# Side-chain swaps in a minibinder designed against CutA

The target is the bacterial divalent-cation tolerance protein CutA: MGANCSEVVVFVTAATAEEAERLGLIIVESRLAACANVLNGIRSIFRWENKVNVENECLMLIKTTLERYPELEAVIRRHHSYSIPEIIALPVIAGSAPYLKWVRDETRK

The starting design is a 79-residue minibinder: MLKLRLIEVQRFNGIEVRAYESEDGRYEVFASTGDGRVRLNLFDVKKIPKYLDMAEADVSSPEEVERKALELLEEYVAR

Structure prediction before any mutation:
């Protein structure tokens, strides 16, 4: 995994926009994330208990750092309505320097 | 007297996260420890989780992490 990256984008799927915004608020306020974008109206197609399901969900795009990620994941898992929520992190391999600095600054004390 | 219960420990990339819950279930403290320093976040989880406060400290053991987590909670509720 990208041990050389300091910034990550975390994808989190939530059942509703209300839940996504609630989770986004606590992680931004606690400086676990610099930003959480909430994309409403996604369609999720997945197999669960041997059935293919189609659901309406929301997607969160969370900007944070590798250092903050493990606590971010723990807080989301603890307070997510799903028992097995989708939480995955992708490294930011490049980005505008002022923006990435802002991400680091806002997740720092 | 306030007490904390450890509910979860996770480790990733040299960071250990310990999640604590107050005995009455109202408060949670998440402790992230790396390179001998801990960052603590306090949440009210009575209803909708809300961020309350934070602290940082040097620590050398999980027992010290727990003590610092309890201190944060105690100082907050004493206000």

The site on CutA is mostly helical. One stretch runs from Glu18 to Ser30 and continues into a loop, another runs from Leu66 to His79, and Lys109 contributes from the end of the chain. It mixes nonpolar side chains such as Ile26, Pro70 and Val75 with charged ones such as Arg22, Glu71 and Arg78. The binder faces it with five strands and their loops.

All structures and outcomes here are computed by a structure prediction model, not measured. Each step is compared with the running best, at first the starting design. Below, residues belong to the binder unless assigned to CutA or the target.

## Step 1: Gln10Leu and Pro49Val

With Gln10Leu and Pro49Val together, predicted binding is much weaker, and both swaps are dropped. Gln10, on strand 1, only grazes the target's Arg77, while Pro49 sits in a loop against CutA's Ile26 and His79. The model cannot place the variant reliably, so its contacts are unknown. Proline restricts the backbone, and losing it may loosen the loop, but either swap could be responsible.

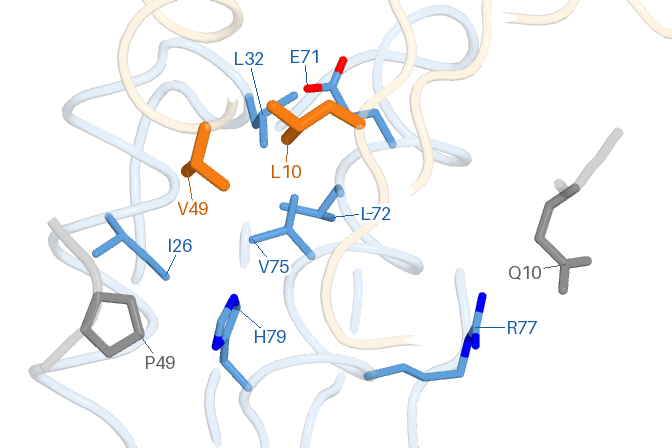
Gln10Leu and Pro49Val laid onto the earlier pose near CutA's Ile26, Arg77 and His79, with old side chains in gray, new ones in orange and target residues in blue. These views use one predicted model apiece and draw its polar contacts as dashes; the text goes by what most predictions agree on, which may be fewer bonds.

## Step 2: Val17Trp

Val17Trp makes the design far less likely to bind, by the model, and valine stays. From strand 2, Val17 rests against the target's Pro70 and Glu71. Tryptophan gives no dependable binding arrangement, probably because its double ring needs more room than there is between strand and helix.

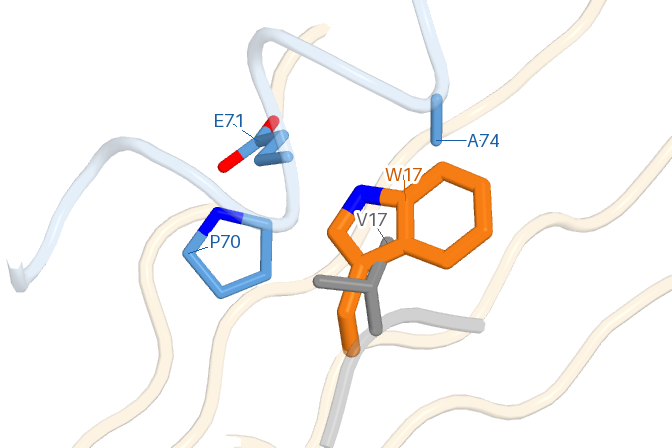
Val17Trp beside the target's Pro70, Glu71 and Ala74.

## Step 3: Glu28Val

Predicted binding falls sharply with Glu28Val, so the swap is discarded. Glu28, on strand 3, forms a salt bridge with CutA's Arg78 and a hydrogen bond with its His79. Valine can make neither, which plausibly explains why the model no longer settles on a complex.

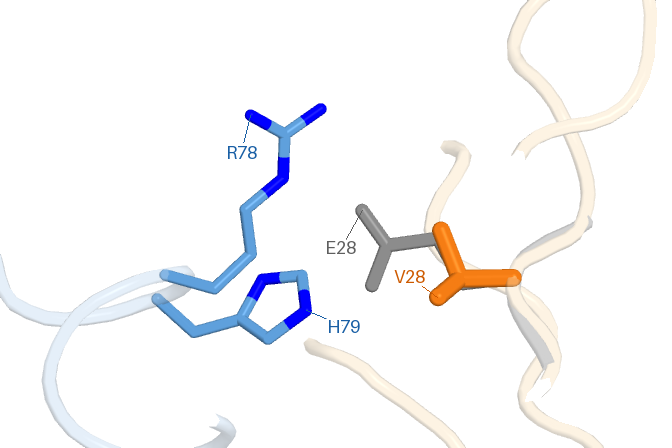
Glu28Val laid onto the earlier pose, with the target's Arg78 and His79.

## Step 4: Ser32Phe

Ser32Phe also leaves the design much less likely to bind in the model, and is not kept. The small hydroxyl of Ser32, on strand 3, hydrogen-bonds to the target's Glu71. Phenylalanine removes that donor and brings a bulky ring toward a charged group. Either effect could account for the variant's uncertain placement.

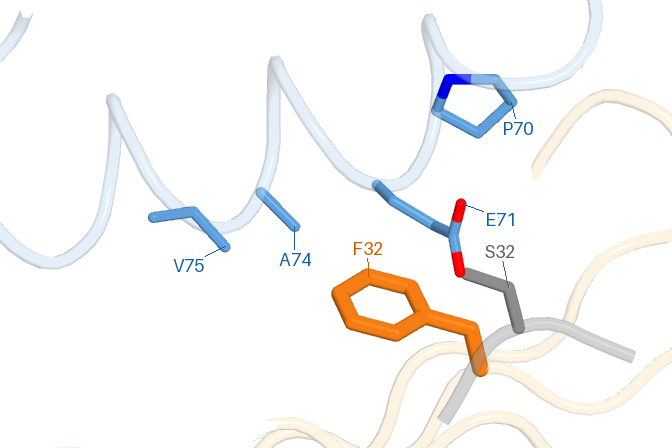
Ser32Phe among CutA's Pro70, Glu71, Ala74 and Val75.

## Step 5: Phe43Leu

After Phe43Leu, predicted binding is far weaker, and phenylalanine remains. Its ring extends from strand 4 to cover the target's Ser30 and Val75. Leucine is hydrophobic too, yet yields no trustworthy pose, suggesting that this spot depends on the ring's reach or flat shape.

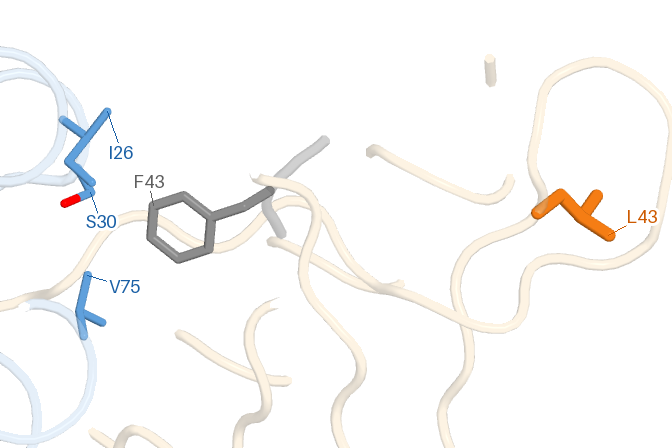
Phe43Leu laid onto the earlier pose, near the target's Ile26, Ser30 and Val75.

## Step 6: Asn41Asp

By the model, Asn41Asp makes binding less likely, so it is set aside. Asn41, on strand 4, hydrogen-bonds to CutA's Glu71. Aspartate gains a salt bridge with the target's Arg68, and Phe43 picks up a contact with CutA's Ile26. However, the hydrogen bond gives way to two negative charges side by side, a cost that apparently outweighs those gains.

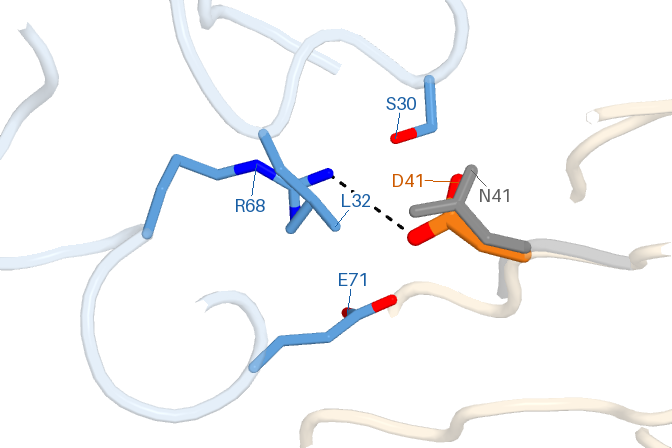
Asn41Asp with the target's Ser30, Leu32, Arg68 and Glu71.

## Step 7: Arg39Asn

Arg39Asn weakens predicted binding, and arginine is retained. Arg39, on strand 4, hydrogen-bonds to the backbone of the target's Ser30 and lies against CutA's Arg68 despite their like charges. Asparagine instead hydrogen-bonds to that arginine and touches the target's Lys109. Relieving the repulsion seems not to repay the loss of the long side chain and its backbone bond.

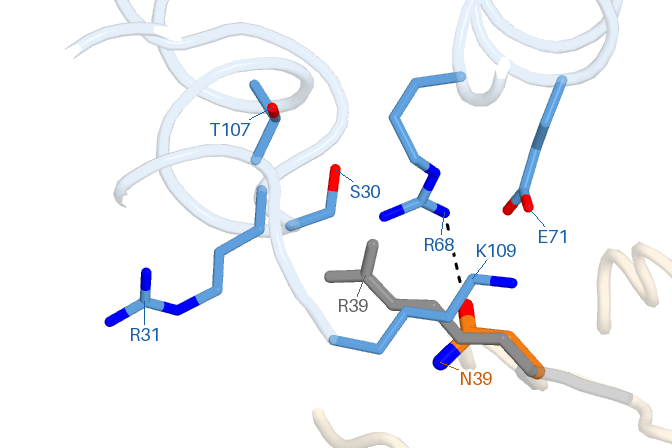
Arg39Asn near CutA's Ser30, Arg31, Arg68, Glu71 and Lys109.

## Step 8: Ile48Asn

Predicted binding is stronger with Ile48Asn, and this variant becomes the running best. Position 48 lies in a loop and touches the target's Arg22 both before and after, so the contacts do not explain the gain. A polar side chain may simply suit this charged neighborhood better than a greasy one.

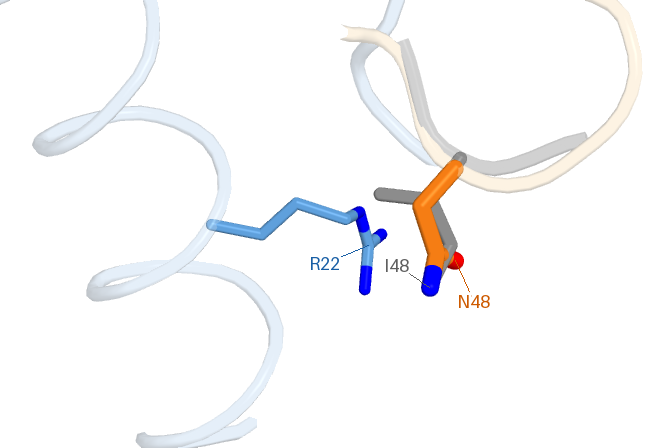
Ile48Asn next to the target's Arg22.

## Step 9: Ala19Leu

Adding Ala19Leu makes the design more likely to bind, by the model, and it joins Asn48 in the running best. Ala19, on strand 2, has no consistent contact with CutA. Leucine reaches the target's Arg78, while Ile7 loses its contact with that residue. Arginine has a nonpolar stem beneath its charged tip, and Leu19 may cover it better than Ile7 does.

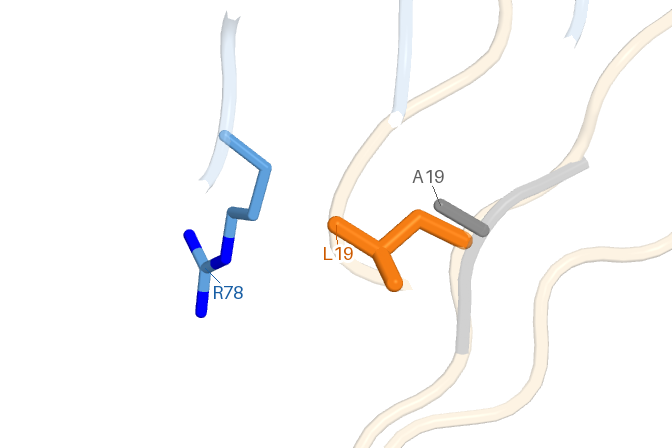
Ala19Leu beside CutA's Arg78.

## Step 10: Phe30Lys

Phe30Lys brings a large drop in predicted binding and is dropped. Phe30, on strand 3, nestles against the target's Glu71, Ala74, Val75 and Arg78. With lysine, the model cannot dock the binder convincingly. Lysine might in principle pair with the glutamate, but a flexible, charged chain is probably a poor substitute for a ring over this largely nonpolar patch.

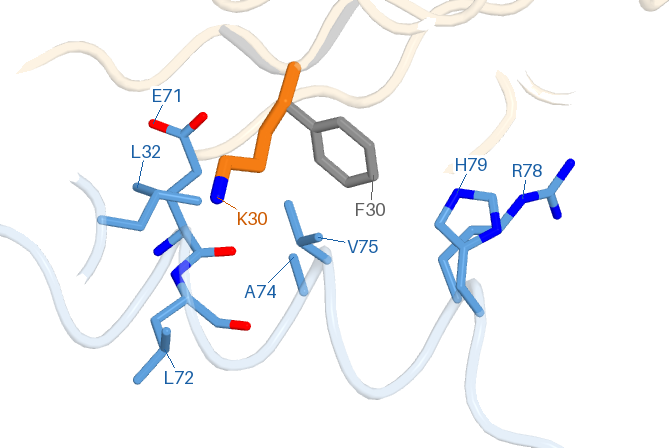
Phe30Lys laid onto the earlier pose, with target residues including Glu71, Ala74, Val75 and Arg78.

## Step 11: Pro49Leu and Tyr51Thr

The pair Pro49Leu and Tyr51Thr is far less likely to bind, by the model, and neither is kept. Leu49 still touches CutA's Ile26 and His79. On strand 5, Tyr51 lies across the target's Glu29 and Ser30, whereas threonine reaches only the serine.

Elsewhere, Arg39 trades its contacts with the target's Ser30 backbone and Arg68 for bonds to CutA's Glu67 and Thr107 backbone, and Ile15 loses touch with the target's Glu67. A looser loop or the missing ring could cause this rearrangement, but the two are not separated.

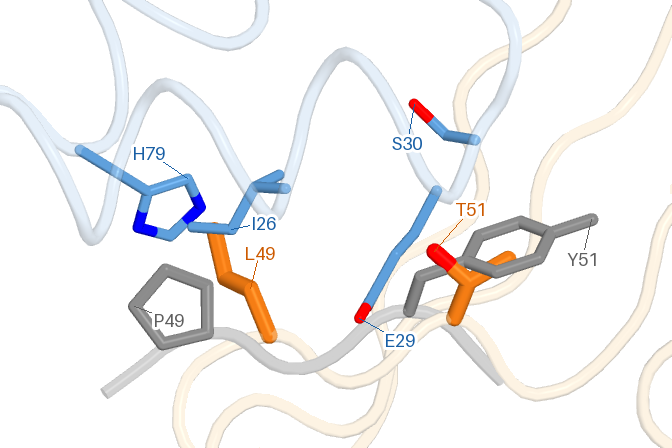
Pro49Leu and Tyr51Thr near the target's Ile26, Glu29, Ser30 and His79.

## Step 12: Asn48Glu and Tyr51Phe

Together, Asn48Glu and Tyr51Phe strengthen predicted binding, and both enter the running best alongside Leu19. Glu48 keeps the contact with the target's Arg22 and adds a salt bridge to it, though it also sits near CutA's negative Glu18. Phe51 covers the target's Glu29 and Ser30 as tyrosine does, so those contacts need no hydroxyl.

Arg39 also gains a hydrogen bond to the backbone of CutA's Arg31, and Met54 settles against the target's Ser30 and Arg31. The new salt bridge is a tempting explanation, but the credit belongs to the pair.

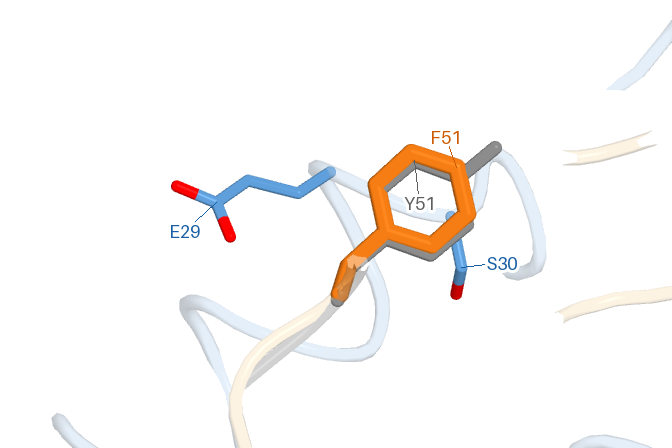
Tyr51Phe against CutA's Glu29 and Ser30.

## Step 13: Lys50Arg

Lys50Arg leaves predicted binding about the same, so the running best is unchanged. Both side chains, on strand 5, only brush the target's Ile26. Phe12 loses contact with CutA's Leu66, Pro49 with its Ile26, and Glu48 moves away from its Glu18, with little net effect. That fits a conservative swap at the rim of the interface.

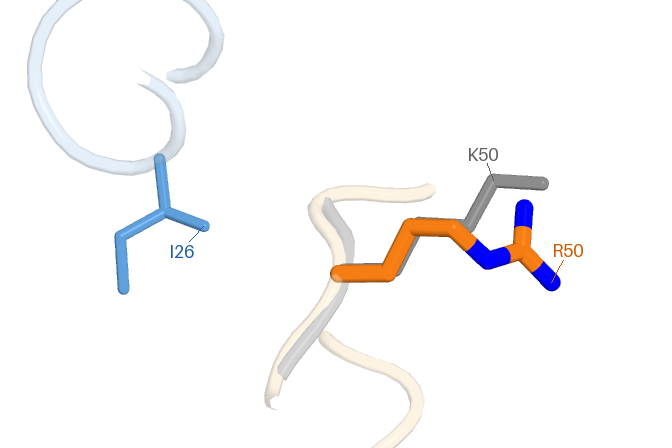
Lys50Arg near the target's Ile26.

## Step 14: Ile15Thr

With Ile15Thr, the model finds binding about as likely as before, and isoleucine stays. Either residue reaches from strand 2 to CutA's Pro70, although Phe12 loses the target's Leu66 in the variant. Threonine is also branched and has a methyl group, which may be enough here.

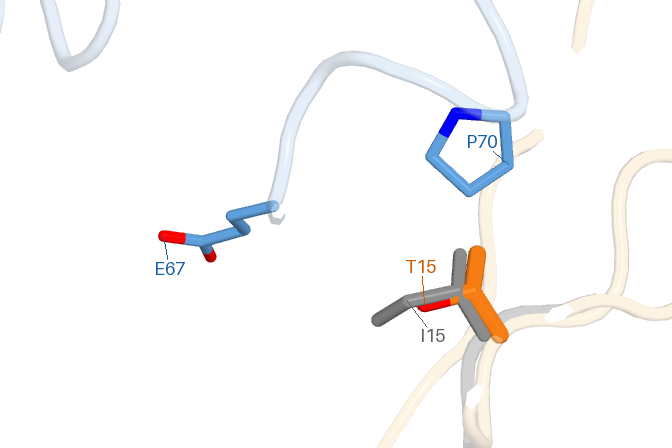
Ile15Thr with the target's Glu67 and Pro70.

## Step 15: Glu8Asp

Predicted binding hardly changes with Glu8Asp, which is not carried forward. Glu8, on strand 1, forms a salt bridge with CutA's Arg77, and the shorter aspartate only just reaches that residue. Glu48 again moves away from the target's Glu18. The bridge seems to add little, as is common for ion pairs exposed to water.

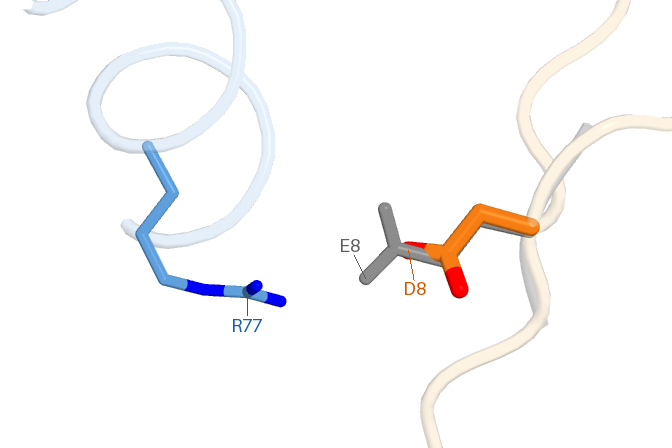
Glu8Asp beside CutA's Arg77.

## Step 16: Glu21Ala and Glu28His

Combining Glu21Ala and Glu28His makes predicted binding much weaker, so both glutamates stay. Glu21, on strand 2, and Glu28 each form a salt bridge with the target's Arg78, and Glu28 also bonds to CutA's His79. Without them, the model finds no reliable placement. Step 3 suggests that losing Glu28 could be enough, though neither of these swaps is tested alone.

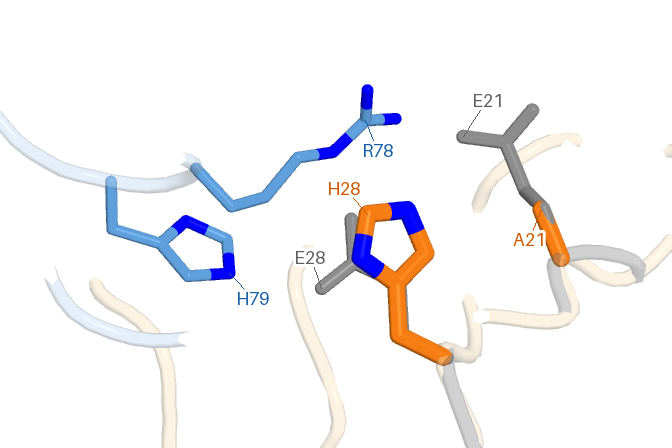
Glu21Ala and Glu28His laid onto the earlier pose, with the target's Arg78 and His79.

## Step 17: Glu21Gln and Ala55Tyr

Glu21Gln with Ala55Tyr makes no clear difference to predicted binding, and the running best stands. Gln21 gives up the salt bridge and only skims CutA's Arg78. Position 55, on strand 5, has no lasting target contact with either side chain.

Arg39 loses a salt bridge with the target's Glu71 and gains a bond to the backbone of its Thr107, while Glu48 shifts away from CutA's Glu18. Unless these changes mask a loss, the charge at position 21 appears less important than Glu28.

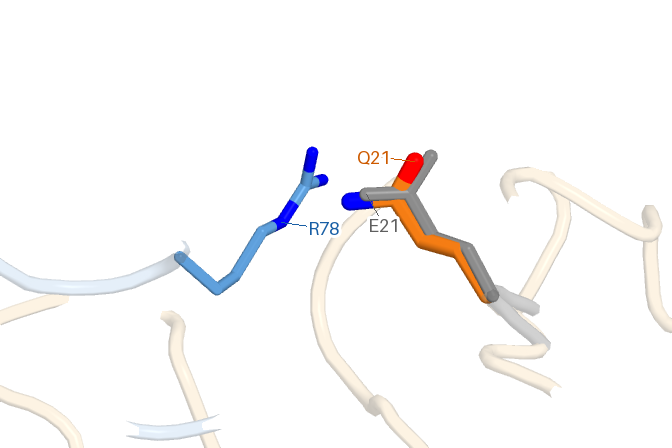
Glu21Gln next to the target's Arg78.

## The overall best design

The overall best is the design from step 12: MLKLRLIEVQRFNGIEVRLYESEDGRYEVFASTGDGRVRLNLFDVKKEPKFLDMAEADVSSPEEVERKALELLEEYVAR

It differs from the start by Ala19Leu, Ile48Glu and Tyr51Phe. By the model it is far more likely to bind than the starting design, and its interface is predicted with confidence.

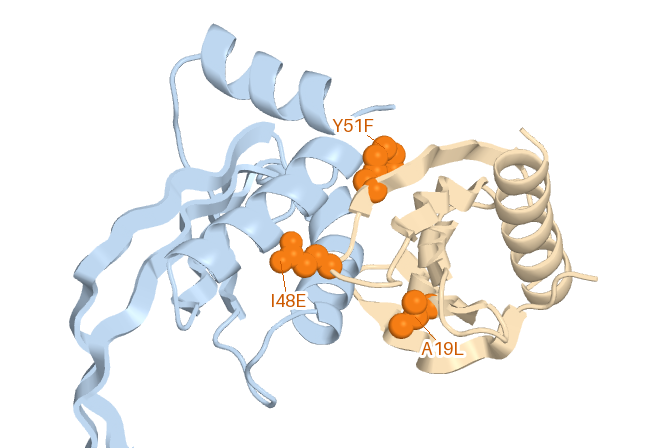
The whole final complex, with CutA in pale blue, the binder in pale orange and the side chains that differ from the start as orange spheres.

## What this target wants from a binder

The predictions favor aromatic rings at binder positions 30 and 43, both touching CutA's Val75, and a compact valine at 17 against its Pro70 and Glu71. Around the target's Arg78, they favor glutamate at 28 and leucine at 19. Near CutA's Glu71, they prefer the neutral hydrogen-bond donors Ser32 and Asn41, with Arg39 reaching to the backbone of the target's Ser30 and Arg31.

Position 48 does better with a polar side chain facing CutA's Arg22, and best as glutamate combined with Phe51. Keeping Pro49 and a ring at 51 is prudent, though that evidence comes from paired swaps. Positions 8, 15, 21, 50 and 55 tolerate the changes tried, without a clear gain.

The predictions argue against adding bulk at 17 or 32, removing the rings at 30 or 43, giving up Glu28, shortening Arg39, or placing a negative charge at 41 beside the target's Glu71.